# Mutating a minibinder against an IS110-like transposase domain protein

The target is the transposase IS110-like N-terminal domain-containing protein from Mycobacteriales.

Target sequence: MAWTLGIDVAVRAEHQATLARDGATVWRGRKFWTRPADLERLWADLDLPDPAELTVVVEPTRNAWIVLAEWFRRHGARVAMVPQIR

Starting minibinder sequence: QEYEINIRLLSIIVHDLKKQGKIHVAGDELYDKDDNLVSNKEFERLGKKVAKEKGLEYDLITPINQ

All structures and outcomes below are computed predictions, and none has been tested experimentally.

## I7E

With glutamate replacing I7 in the binder's first helix, the variant ranks about level with the starting design, which stays the running best. I7 rests against target R73 and V79. Glutamate keeps both contacts, reaches target R78 and hydrogen-bonds to the V79 backbone, yet brings no net benefit.

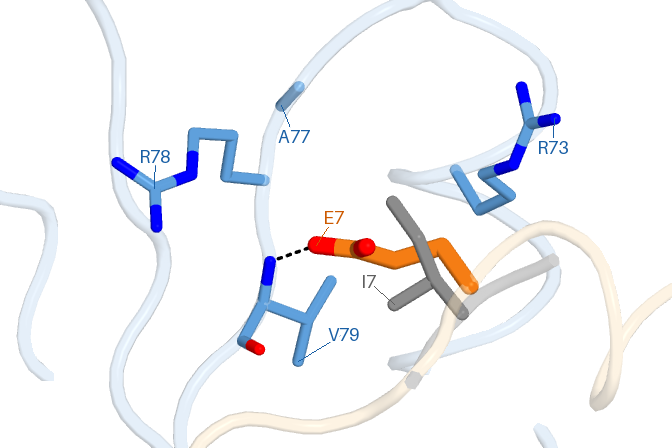
I7E beside target R73, A77, R78 and V79, with the old side chain gray, the new one orange and target residues blue. Each close-up shows one of several predicted models, with close polar atoms joined by dashes; the text counts only contacts that most of the models share.

## L30T

Predicted affinity falls sharply with L30T, in the binder's third strand. Leucine lies against target N63, I66 and V67, and its backbone hydrogen-bonds to N63. The variant cannot be placed reliably on the target, perhaps because the shorter, more polar threonine cannot cover this hydrophobic patch.

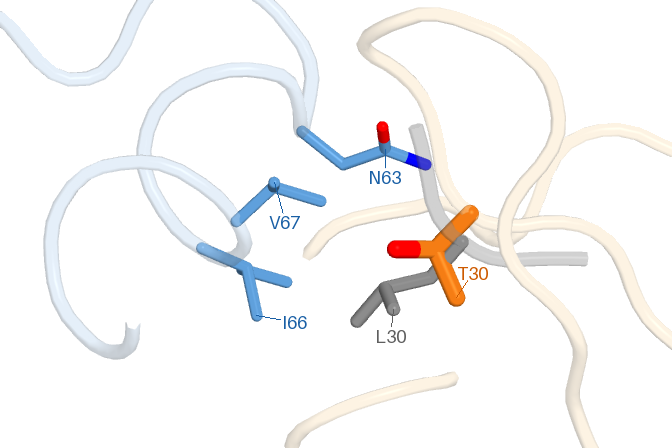
L30T with target N63, I66 and V67.

## L10W

L10W, in the first helix, ranks far worse. Leucine only grazes target I66, A69 and E70, which might suggest space to fill. With tryptophan, however, no dependable binding arrangement emerges, so the gap may be too small for its rings.

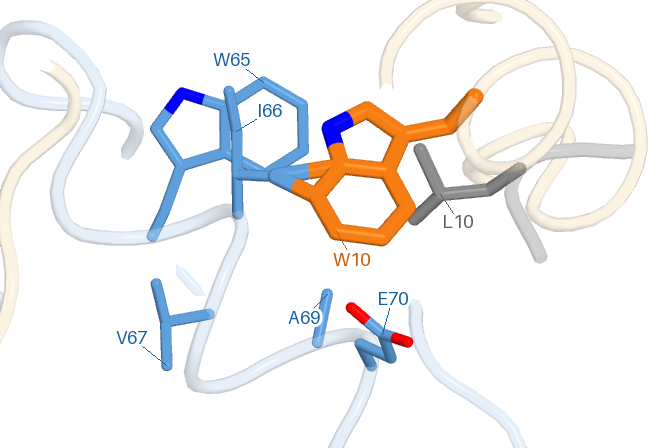
L10W with target W65, I66, V67, A69 and E70.

## D28Q

The loop mutation D28Q is predicted to stabilize the complex greatly, and the variant becomes the running best. Aspartate touches only target T34. Glutamine hydrogen-bonds to the backbones of target V11, A13 and T34 and to the side chains of H15 and T34, while nestling against H15, W33 and T34. Binder V14 also gains contact with target E70.

Glutamine is one carbon longer, and its amide can donate hydrogen bonds as well as accept them, which probably lets it satisfy this polar site. The following variants all build on D28Q.

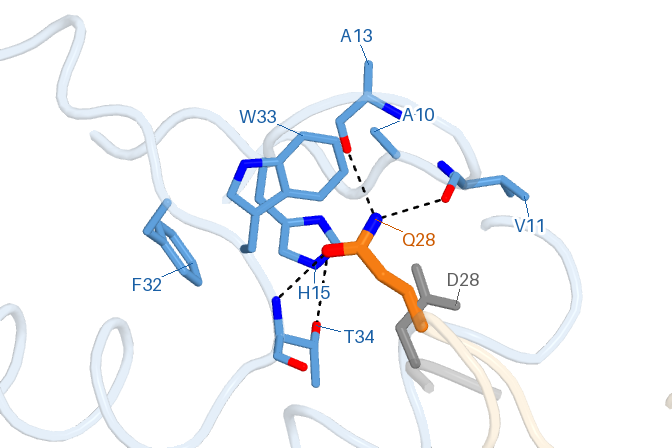
D28Q among target V11, A13, H15, W33 and T34.

## R8P

Proline in place of binder R8 ranks far worse than the running best. It removes a positive charge close to target R73, but binder E4 loses its salt bridge to target R78, and binder I5 loses its backbone hydrogen bond to target V79. Proline lacks an amide hydrogen and restricts the backbone, so it may distort the first helix and the strand before it.

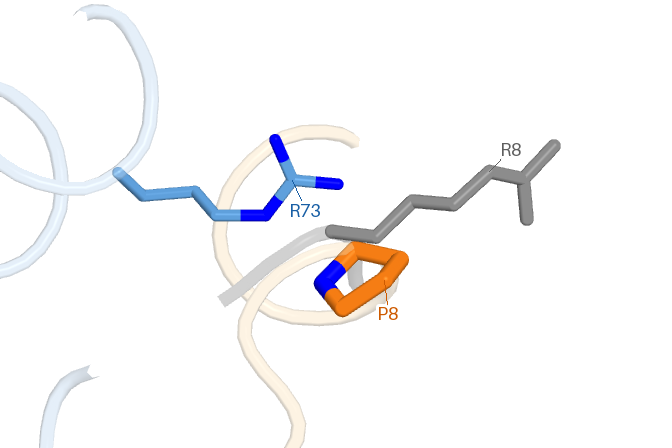
R8P beside target R73.

## S11D

Predicted affinity falls with S11D, also in the first helix. Serine hydrogen-bonds to target E70. Aspartate touches target R73 and forms a salt bridge with R74, but sets a negative charge beside E70, and binder E4 loses its bridge to target R78. These costs appear to outweigh the new ion pair.

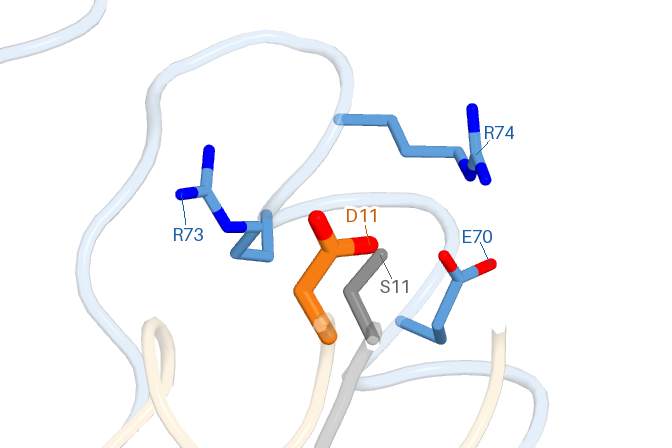
S11D with target E70, R73 and R74.

## N40L

N40L, in the binder's second helix, ranks worse. In the running best, asparagine only brushes target R62, N63 and W65, whereas leucine sits against all three. Closer contact need not help: a nonpolar side chain here may shield polar groups from water without offering them hydrogen bonds.

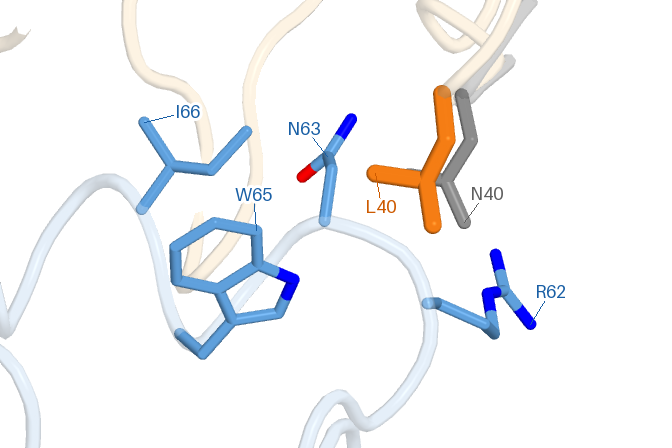
N40L with target R62, N63, W65 and I66.

## E29V

In the third strand, E29V is predicted to destabilize the complex strongly. Glutamate lies along target V11, N63 and A64 and forms a salt bridge with R62. Valine retains only V11 and A64, suggesting that this position depends on glutamate's charge, its reach or both.

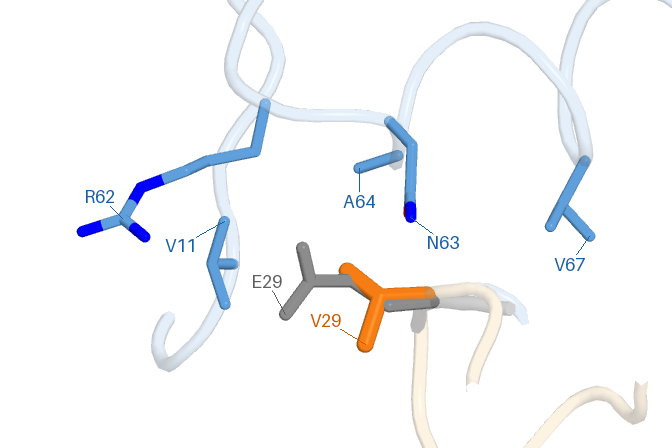
E29V with target V11, R62, N63, A64 and V67.

## R8K

R8K leaves predicted affinity essentially unchanged and is not carried forward. Lysine keeps the positive charge but has little contact with target R73, which arginine approaches closely. Since easing that encounter gains nothing, the repulsion seems minor, and the R8P penalty more likely comes from proline itself.

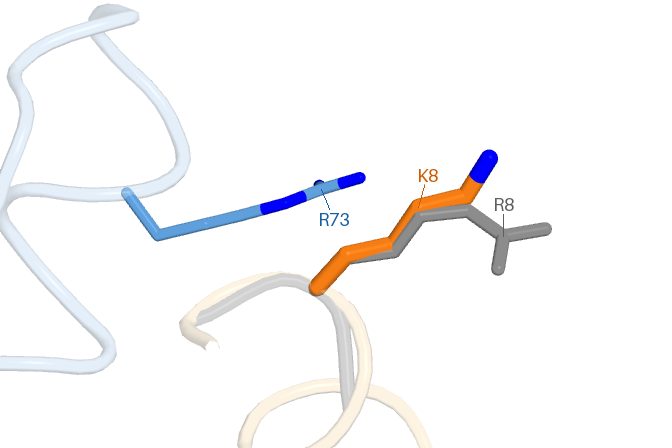
R8K beside target R73.

## L30H

The L30H variant ranks far worse. Histidine keeps the backbone hydrogen bond to target N63 and still meets I66 and V67, but no longer packs against N63. Binder E29 gains contacts, while binder E4, V14 and V25 lose theirs with target R78, E70 and V67, respectively. As with threonine, a more polar side chain of different shape seems a poor substitute for leucine.

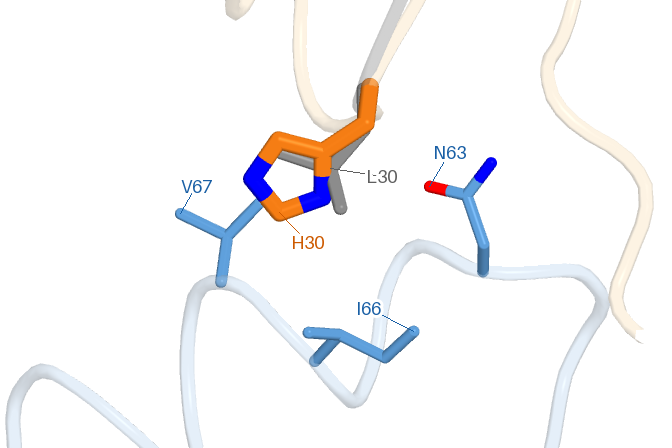
L30H with target N63, I66 and V67.

## Y3V

Predicted affinity drops steeply with Y3V, in the binder's first strand. Valine preserves tyrosine's backbone hydrogen bond to target M81 and adds packing against that residue, while binder E2 shifts from target V82 to V57. The end of the strand may be repositioned, though these small changes hardly explain so large a loss.

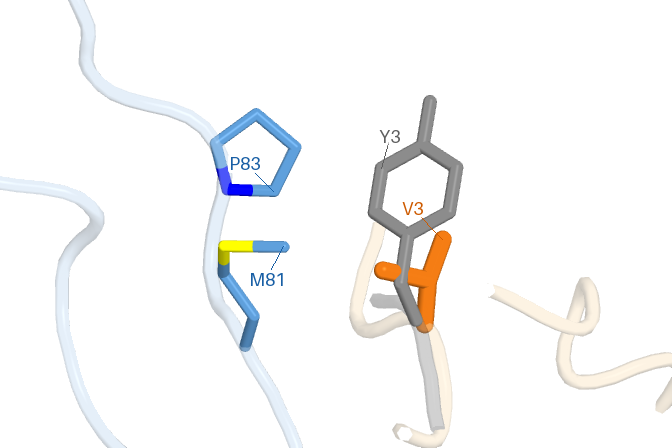
Y3V with target M81 and P83.

## F43Y

Adding a hydroxyl to F43, in the binder's second helix, makes the variant rank far worse. Both rings lie against target I66, so the contacts do not account for the result. One possibility is that the hydroxyl is buried without a hydrogen-bond partner.

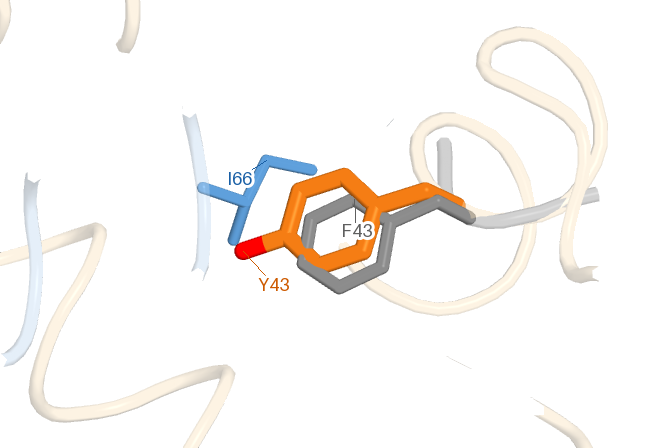
F43Y beside target I66.

## L10I

L10I is predicted to destabilize the complex considerably. In the running best, leucine fits against target I66 and A69, whereas isoleucine meets W65 instead. Isoleucine is the same size but branches nearer the backbone and is less suited to helices. Together with L10W, this suggests a site that selects for shape as well as hydrophobicity.

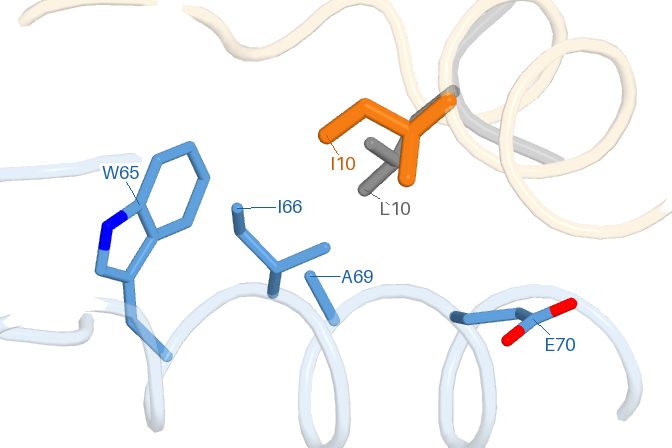
L10I with target W65, I66, A69 and E70.

## Y3L

Leucine at binder position 3 ranks far worse than tyrosine. It keeps the backbone hydrogen bond to target M81 and touches P83, but binder I5 loses its backbone bond to target V79. As in Y3V, binder E2 leaves target V82, so tyrosine may help hold the strand in place in a way these aliphatic residues cannot.

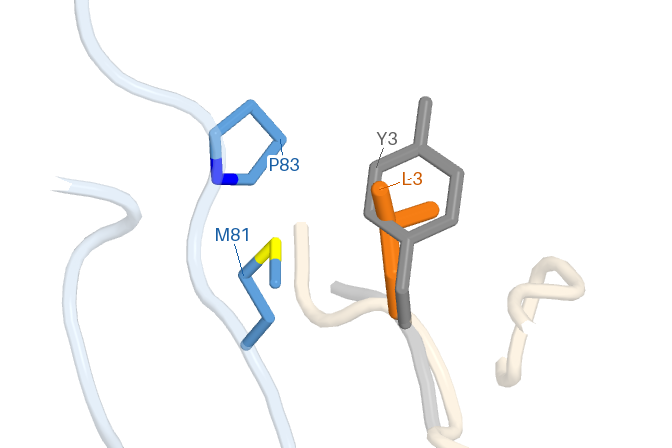
Y3L with target M81 and P83.

## Q28W

With Q28W, predicted affinity falls a long way. Glutamine's hydrogen bonds link the binder loop to target V11, A13, H15 and T34, while the tryptophan variant yields no trustworthy model of the complex. A bulky indole with a single donor probably cannot fit the site or reproduce that network.

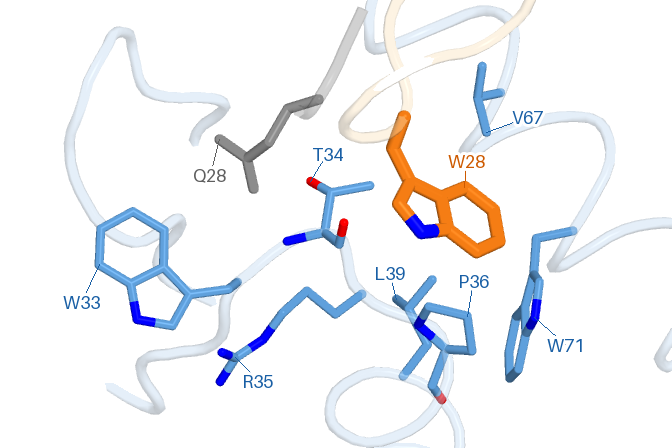
Q28W with target W33, T34, R35, P36, L39, V67 and W71.

## I7G

I7G ranks better and becomes the running best. Glycine gives up nearly all of isoleucine's contact with target R73 and V79. Elsewhere, binder I5 gains packing against target A80, and binder E29 against target R62.

Both contacts also appear in variants that rank worse, so they cannot explain the gain alone. Glycine may instead ease the backbone turn from the first strand into the first helix. That would fit the neutral result of I7E, which changes the side chain without adding glycine's flexibility.

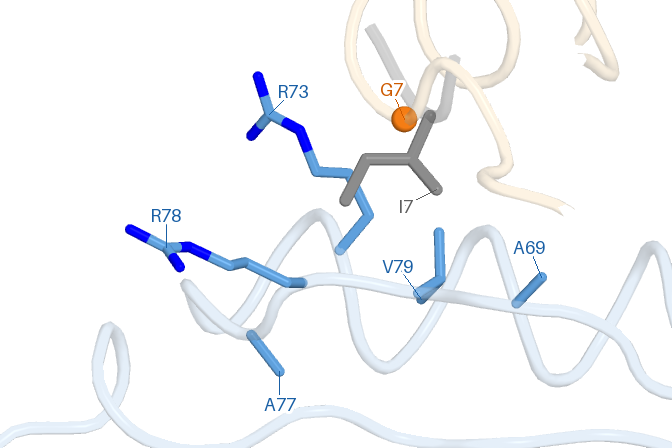
I7G with target A69, R73, A77, R78 and V79.

## D28Q+I7G

The best design overall is D28Q+I7G. It ranks far better than the starting design, and its interface is predicted with confidence.

Final minibinder sequence: QEYEINGRLLSIIVHDLKKQGKIHVAGQELYDKDDNLVSNKEFERLGKKVAKEKGLEYDLITPINQ

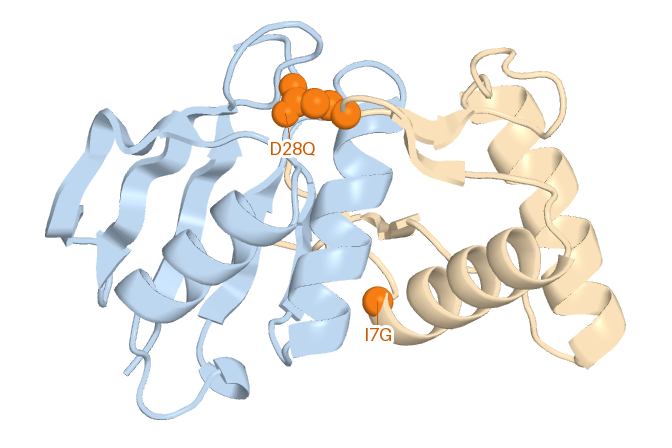
The whole D28Q+I7G complex, with the target pale blue, the binder pale orange and the mutated positions as orange spheres.

## What this target wants from a binder

The predictions favor glutamine at binder position 28, where its amide bonds with target V11, A13, H15 and T34. Aspartate and tryptophan both rank far below it. Next to it, they favor glutamate at 29, paired with target R62, and leucine at 30, covering target N63, I66 and V67. Binder L10 and F43 meet the same target helix, and even their close relatives, isoleucine and tyrosine, sharply lower predicted affinity.

Along target V79 to M81, the models favor backbone pairing through binder Y3 and I5, with tyrosine retained at 3 and glycine following at 7. Position 8 accepts arginine or lysine.

The predictions disfavor proline at binder position 8, tryptophan at 10, aspartate at 11 beside target E70, valine at 29, polar replacements at 30 and leucine in place of asparagine at 40. Overall, they reward matched hydrogen bonds and side-chain shape more than added contact alone.